# Shaping a minibinder against a CheW-like domain

The starting design was a helical minibinder of 65 residues, set against a CheW-like domain-containing protein from Nevskiaceae.

Target sequence: MNREQIYAVLMALEGDTLLLPNAAVAEVVARDSLQPPDPGAPAWLAGYCDWNNRRVPVISFEAANGSGHNGESRRARVVVLNSFGSHLPSGLLAIVSQGYPHLVTLNRSAVKPLELRPTDRADLVLSRVRIANQEAAIPDLAALEAEIARVQSAA

Starting binder sequence: HKETEEEREERVKARHINALANMFKVMGDEERFNNLKKDYEKMTSQELAGAVMDVFLEALEYLQQ

This is the structural model for those sequences.
């Protein structure tokens, strides 16, 4: 059985699931660590959290992708991520998730591409995939970082 | 002005190619991207989305080492 095994993280959202590199996840913190955004912030900027002496912007991916949901569940968590970009000083952003992210093992041959949803922002969703009976979106974390940087510089 | 379907298609392709470049950079393999760039530019949007998925999975494998 000479199959490549790939470890990734599935992060549940309201009505969606994200597929992320395990290496992107820096920490999972509680929802109550979320501080409110500045007045006039876009709906997708859920606020900020303090992590490692940094003020990390926290995003509702569903809102950024146009769904209008805001993740008000008691199971909600703030997942701090390495964005791998250069638009923010920290290189960090966070996403509100519905519960803890799950480590999964993938077989490359079991992952199939799907079309983007009609409502997806093609500039935020790189790809959608099917993994067995589950659909997940691969987000463009660098694009999210760039959007955050744009909002912060306008303030 | 509303974006035409062709304009959207080209914007999506440009984003996919940029995402590919970034993933190869994360893997320390920018030379491989440079060698493939022309091929990516000739792909349809559907072919390119498949390539993005394939390279993303490769990047995941790289990062877990």
């Amino acid at each position: 059985m000479n199959r490549e095994q790939i470890y990734a993280v599935l992060m549940a959202l309201e009505g969606d699931t994200l597929l992320l590199p395990n290496a992107a996840v820096a920490e999972v913190v509680a929802r109550d660590s979320l501080q409110p955004p500045d007045p006039g912030a876009p709906a997708w900027l859920a606020g900020y959290c303090d992590w490692n002496n940094r003020r990390v912007p926290v995003i509702s991916f569903e809102a950024a992708n146009g769904s209008g949901h805001n993740g008000e569940s008691r199971r909600a968590r703030v997942v701090v991520l390495n964005s791998f970009g250069s638009h923010l000083p920290s290189g960090l952003l966070a996403i509100v998730s519905q519960g803890y992210p799950h480590l999964v093992t993938l077989n490359r041959s079991a992952v199939k591409p799907l079309e983007l949803r009609p409502t997806d922002r093609a500039d935020l969703v790189l790809s959608r995939v099917r993994i067995a009976n589950q659909e997940a979106a691969i987000p463009d974390l660098a694009a999210l970082e760039a959007e955050i940087a744009r909002v912060q510089s306008a303030a | 002005h509303k974006e035409t379907e062709e304009e959207r298609e080209e914007r999506v392709k440009a984003r996919h190619i940029n995402a590919l470049a970034n993933m190869f950079k994360v893997m320390g393999d920018e030379e491989r991207f440079n060698n493939l760039k022309k091929d990516y530019e000739k792909m349809t949007s559907q072919e390119l989305a498949g390539a993005v998925m394939d390279v993303f999975l490769e990047a995941l494998e790289y990062l877990q080492q």

The binder leaned mostly on its third helix. There, Val52, Met53, Phe56, Leu57 and Leu60 covered a largely nonpolar stretch of the target, including Ile6, Pro21, Val111, Leu126, Val129 and Ile138. The binder's first helix reached the target's Ala122, Asp123 and Leu126.

Every structure and outcome we will look at was computed, and none was measured in an assay. Each trial mutated the binder and was compared with the parent sequence, meaning the best design up to that point.

## 1. M53A/F56Y/L60H

After M53A/F56Y/L60H, the binder was predicted to hold the target more loosely than the parent sequence did. No reliable pose emerged. In the parent, binder Met53 had touched the target's Val111 and Val129, Phe56 its Pro21 and Ile138, and Leu60 its Ile6 and Pro21. Shrinking one side chain and adding polarity to two probably weakened this nonpolar face, though we cannot apportion the blame.

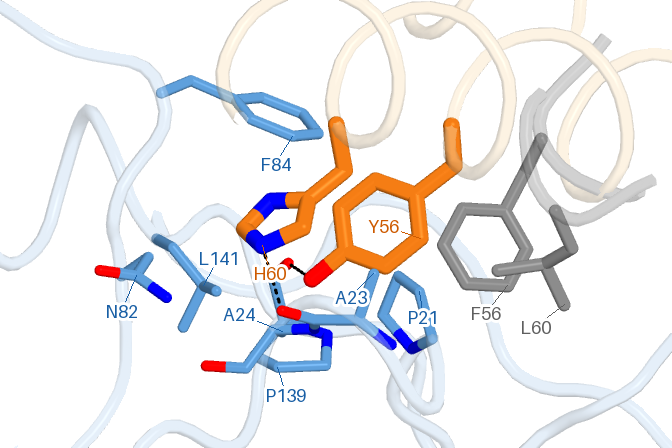
F56Y and L60H near the target's Pro21, Ala23 and Phe84, with old side chains gray, new ones orange and target residues blue. Here and below, any dashes link polar atoms that lie close in one sampled model; the discussion ignores those that don't recur across predictions.

## 2. R8K/R15M/M53A

The R8K/R15M/M53A form was predicted to grip the target less tightly. In the binder's first helix, position 8 stayed marginal, and Met15 rested on the target's Asp123 as arginine had. In the third, Ala53 only grazed the target's Ser127, Val129 and Ile138, giving up methionine's close packing. That loss was the likeliest cause, although the mutations came together.

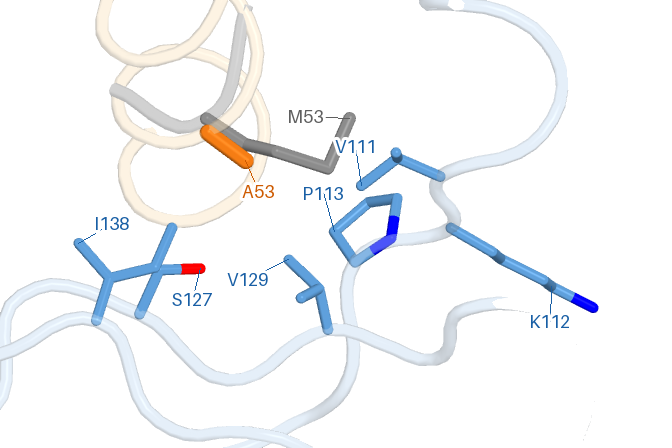
M53A beside the target's Val111, Pro113, Val129 and Ile138.

## 3. L60K

Predicted affinity following L60K turned out far lower, and the binder could no longer be placed with confidence. Its Leu60 had nestled against the target's Ile6 and Pro21. Neither offers a partner for a charge, so lysine presumably paid to shed water and gained little in return.

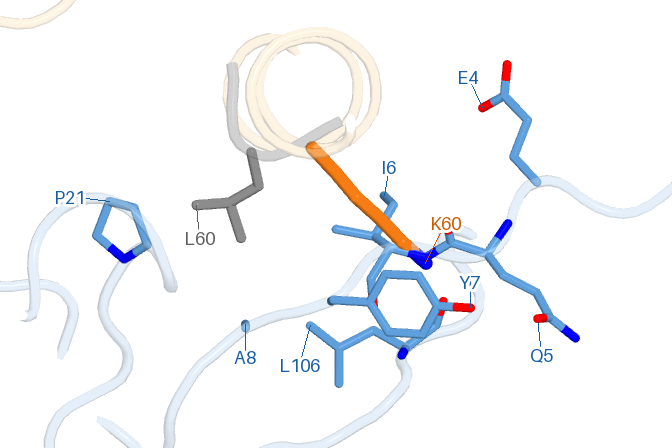
L60K laid onto the parent's pose, near the target's Ile6 and Pro21.

## 4. L57M

With L57M, the predicted interaction was essentially undisturbed. Methionine kept leucine's contacts with the target's Arg108 and Val111 and also reached its Ile6 and Leu106, while binder Ala19 slipped off target Leu126. The site seemed to accept either nonpolar side chain, and the extra reach brought no clear benefit. The parent sequence stayed.

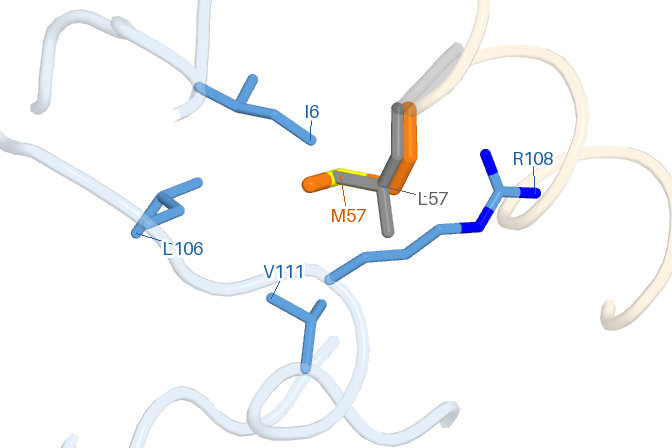
L57M among the target's Ile6, Leu106, Arg108 and Val111.

## 5. E58W/L63V/Q64V

Here E58W/L63V/Q64V sharply lowered predicted binding and left the pose uncertain. Near the end of the third helix, binder Leu63 had lain on the target's Pro21 and Ala23, and Gln64 had hydrogen-bonded to the backbone of its Gln5 and Tyr7. Binder Glu58 had hardly been involved. Valine suits helices poorly, so two in a row may have frayed this end, but the bulky tryptophan could also have contributed.

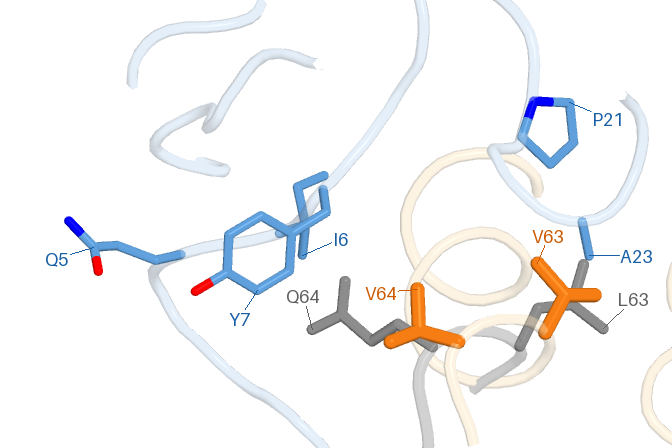
L63V and Q64V near the target's Gln5, Tyr7, Pro21 and Ala23.

## 6. F56K

For F56K, the computed verdict on binding was strongly unfavorable, with no dependable pose. The ring of binder Phe56 had sat against the target's Leu19, Pro21 and Ile138, in the middle of the interface. As at position 60, a lone lysine was apparently a poor match for nonpolar surroundings, and here it also gave up a broad aromatic surface.

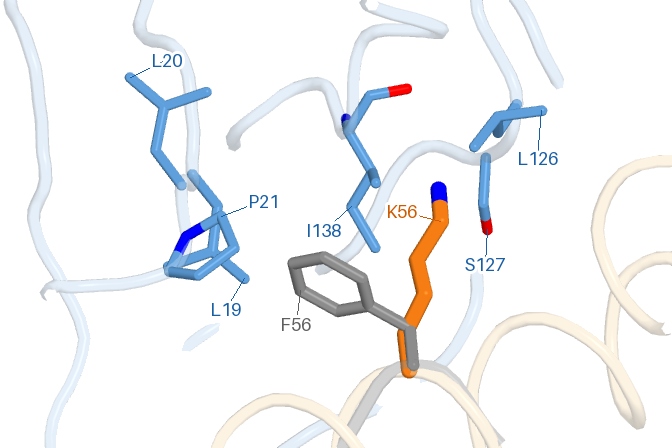
F56K laid onto the parent's pose, near the target's Leu19, Pro21 and Ile138.

## 7. A19I

After A19I, the binder was expected to hold on about as tightly as the parent sequence. From the first helix, isoleucine touched the target's Leu126 just as alanine had. The pose shifted, however, and binder Asp54 lost its backbone hydrogen bond with target Arg108. The added bulk brought no evident advantage, and the mutation was not kept.

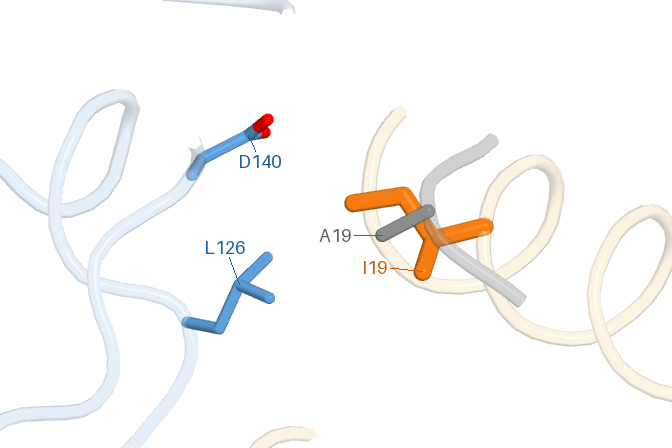
A19I beside the target's Leu126 and Asp140.

## 8. H16F/A19G/A49S

The H16F/A19G/A49S form was predicted to grip about as tightly as before. Binder position 16 traded a hydrogen bond to the backbone of target Leu126 for packing on target Leu116. Gly19 and Ser49 merely brushed the target, while binder Arg15 gained a hydrogen bond to the backbone of target Asp123. Gains and losses may have cancelled, and the parent sequence remained.

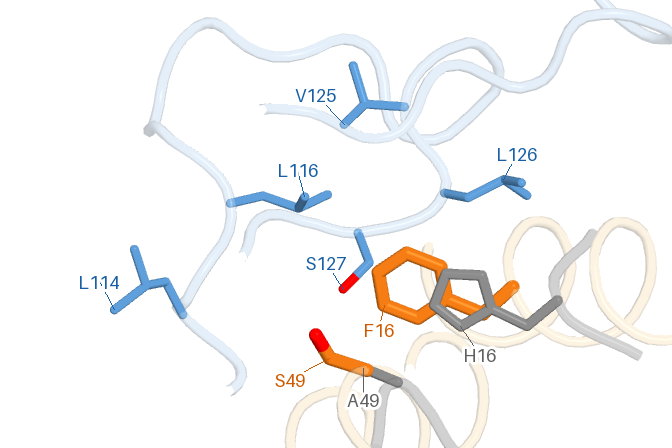
H16F and A49S near the target's Leu116, Leu126 and Ser127.

## 9. E61K/L63F/Q64N

Predicted affinity following E61K/L63F/Q64N was roughly unchanged. Binder Lys61 replaced a like-charge encounter with the target's Glu4 by a salt bridge. Phe63 kept the target's Pro21 and reached its Phe84, and Asn64 hydrogen-bonded to the target backbone at Tyr7, Asn22 and Ala23. These attractive contacts did not explain the flat outcome, and the set was not carried forward.

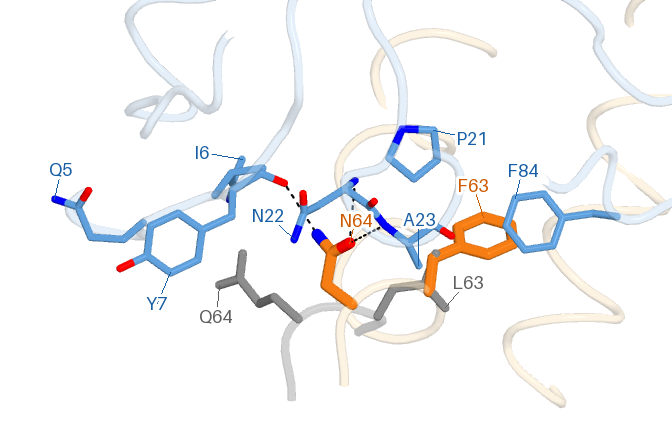
L63F and Q64N near the target's Tyr7, Pro21, Asn22, Ala23 and Phe84.

## 10. M53L

Due to M53L, the predicted interaction was greatly reinforced. Leucine kept methionine's contacts with the target's Val111, Pro113 and Val129 but let go of its Lys112. Elsewhere, binder Val26 gained target Phe84, while binder Ala19 and Phe56 lost target Leu126 and Leu19, respectively.

Why should so modest a swap matter? The contacts alone did not say, but leucine is branched and less flexible, and may have fitted this patch more snugly. The M53L design became the parent sequence.

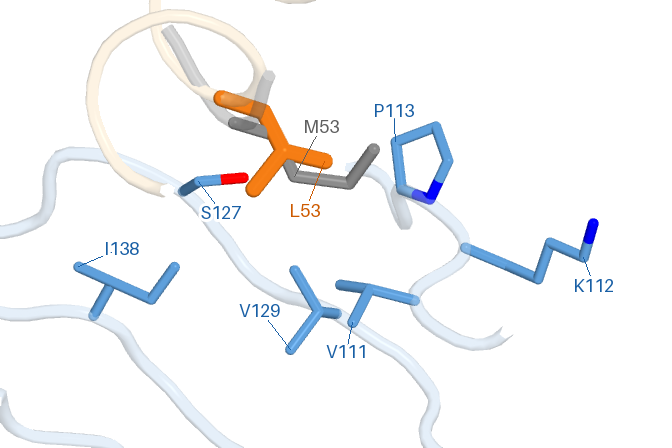
M53L among the target's Val111, Pro113, Val129 and Ile138.

## 11. N22K

Here N22K lowered predicted binding. In the first helix, binder Asn22 had only skimmed the target's Phe84 and Ala142. Lysine settled against Ala142, and binder Leu63 lost a contact with Phe84. A charged tip probably suited these nonpolar neighbors poorly, even though the side chain reached the target.

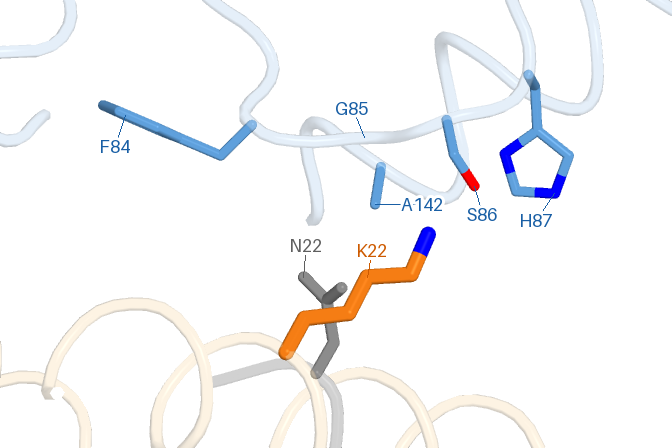
N22K near the target's Phe84 and Ala142.

## 12. N22I

Looking at N22I, the computed verdict on binding was strongly favorable. Isoleucine lay directly against the target's Phe84, plausibly burying an aromatic surface that asparagine had scarcely used. Binder Val12, Arg15 and Leu53 also picked up the target's Asp123, Ala143 and Ser127, respectively. Binder Leu63 again lost Phe84, so that loss alone was unlikely to explain the lysine result. N22I joined M53L in the parent sequence.

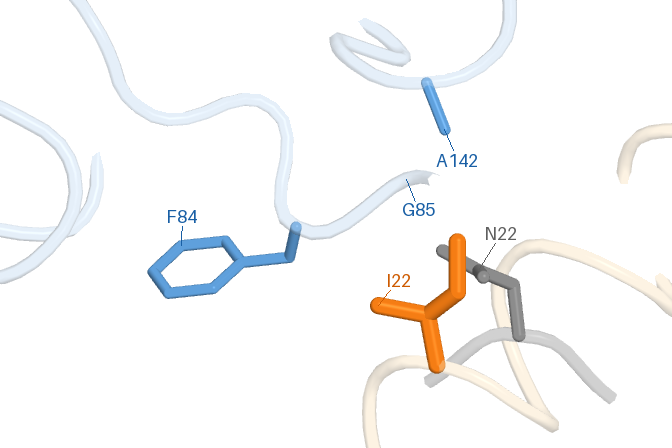
N22I beside the target's Phe84, Gly85 and Ala142.

## 13. A19V

After A19V, the binder was predicted to hold on more loosely than the parent sequence. Valine kept alanine's contact with the target's Leu126 and added its Asp140, while binder Leu53 lost target Ser127. Crowding a carboxylate with a nonpolar group might be costly, but the larger isoleucine had been tolerated in an earlier parent, so size alone did not explain it.

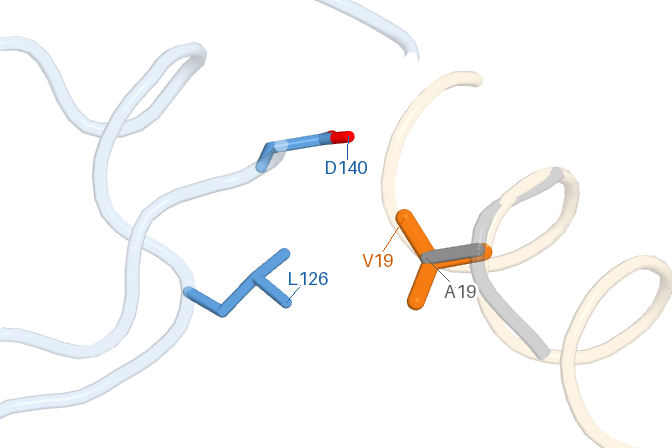
A19V beside the target's Leu126 and Asp140.

## 14. K13R/V26I/Q64A

The K13R/V26I/Q64A form was predicted to grip the target more tightly. Binder position 13 still made no lasting contact, and Ile26 stayed on the target's Phe84. Ala64 gave up glutamine's hydrogen bonds to the target backbone yet remained against target Tyr7, while binder Glu61 gained packing on target Arg108.

Those hydrogen bonds were apparently dispensable. Better coverage of Phe84 or alanine's preference for helices could have helped, but neither was tested alone. All three mutations entered the parent sequence.

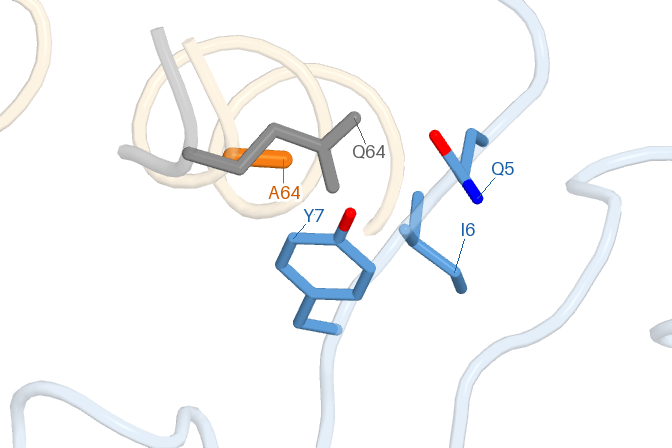
Q64A beside the target's Gln5, Ile6 and Tyr7.

## 15. L53A

Predicted affinity following L53A turned out far lower, and no convincing pose survived. Binder Leu53 had filled the space by the target's Pro113, Ser127 and Val129, which a single methyl group presumably could not do. This trial isolated the alanine we had seen only in combinations, and marked position 53 as an anchor.

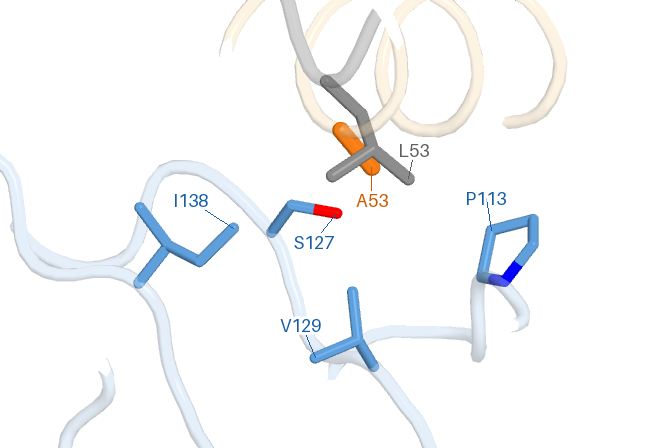
L53A near the target's Pro113, Ser127, Val129 and Ile138.

## 16. D54P/F56V/E61Q

Due to D54P/F56V/E61Q, the predicted interaction was severely undermined. Binder Pro54 kept the backbone hydrogen bond with target Arg108, although proline can distort a helix. Val56 still touched the target's Ile138 but no longer its Pro21. Gln61 hydrogen-bonded to the backbone of target Arg3, but lacked the salt bridge that glutamate had formed with target Arg108 in this parent. Any of these could have contributed.

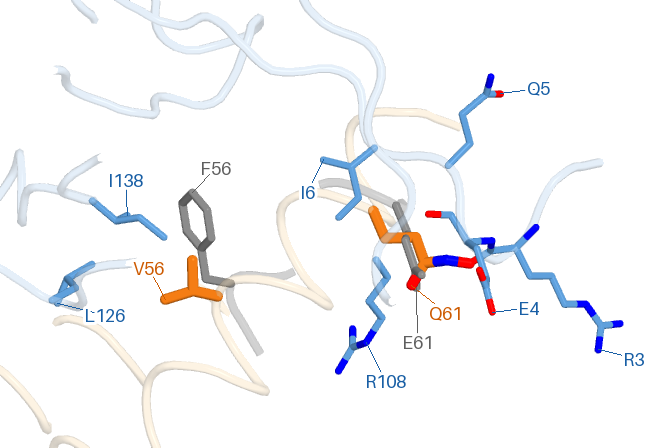
F56V and E61Q near the target's Arg3, Arg108 and Ile138.

## 17. L53K/F56Y/E61R

Here L53K/F56Y/E61R drastically lowered predicted binding, and the pose could not be trusted. Binder Lys53 brought charge to the patch around target Pro113 and Val129, and Tyr56 added a hydroxyl where phenylalanine had met target Pro21 and Ile138. Arg61 reversed a charge that had paired with target Arg108. Each was a plausible liability, though their effects could not be separated.

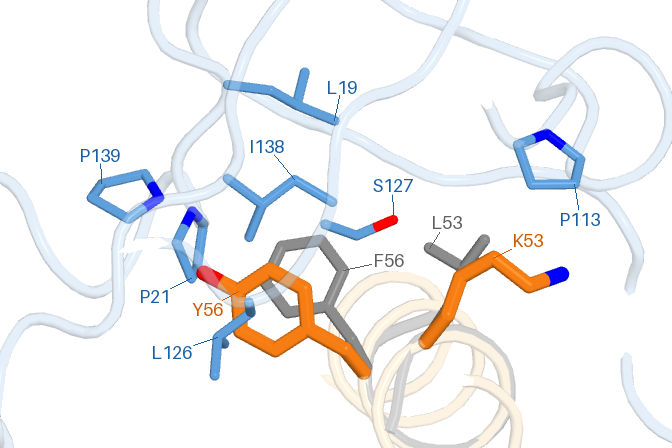
L53K and F56Y laid onto the parent's pose, near the target's Pro21, Pro113 and Ile138.

## What this target wants from a binder

The best design came from trial 14 and carried K13R/N22I/V26I/M53L/Q64A. It was predicted to bind far better than the starting design, with a confidently modelled interface.

Final binder sequence: HKETEEEREERVRARHINALAIMFKIMGDEERFNNLKKDYEKMTSQELAGAVLDVFLEALEYLAQ

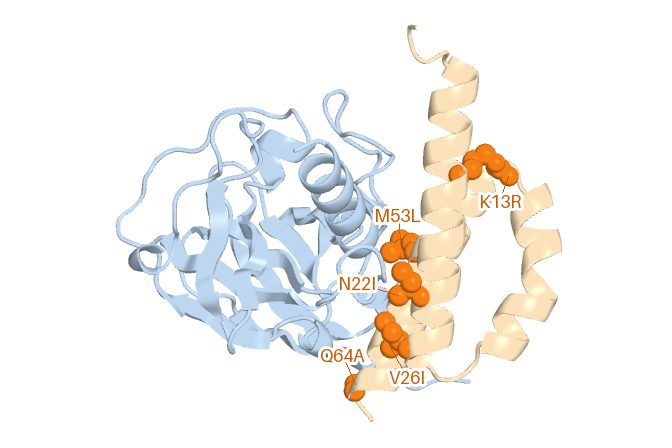
The final complex, with the target pale blue, the binder pale orange and side chains that differ from the start as orange spheres.

The predictions favored a nonpolar face on the binder's third helix: leucine at 53 against the target's Pro113 and Val129, phenylalanine at 56 against its Pro21 and Ile138, and leucine at 60 against its Ile6 and Pro21. Binder position 57 accepted leucine or methionine. On the first helix, they favored isoleucine at 22 against the target's Phe84, with Ile26 alongside.

Charges belonged at the rim, where binder Arg11 and Arg15 paired with target Asp123, Arg15 also with target Glu147, and binder Glu61 with target Arg108, though none of these pairs was tested alone.

The predictions argued against lysine at binder positions 22, 56 and 60, against shrinking position 53 to alanine, and against expecting a gain from extra bulk at 19. Above all, they favored well-fitted nonpolar side chains at a few positions over simply accumulating contacts.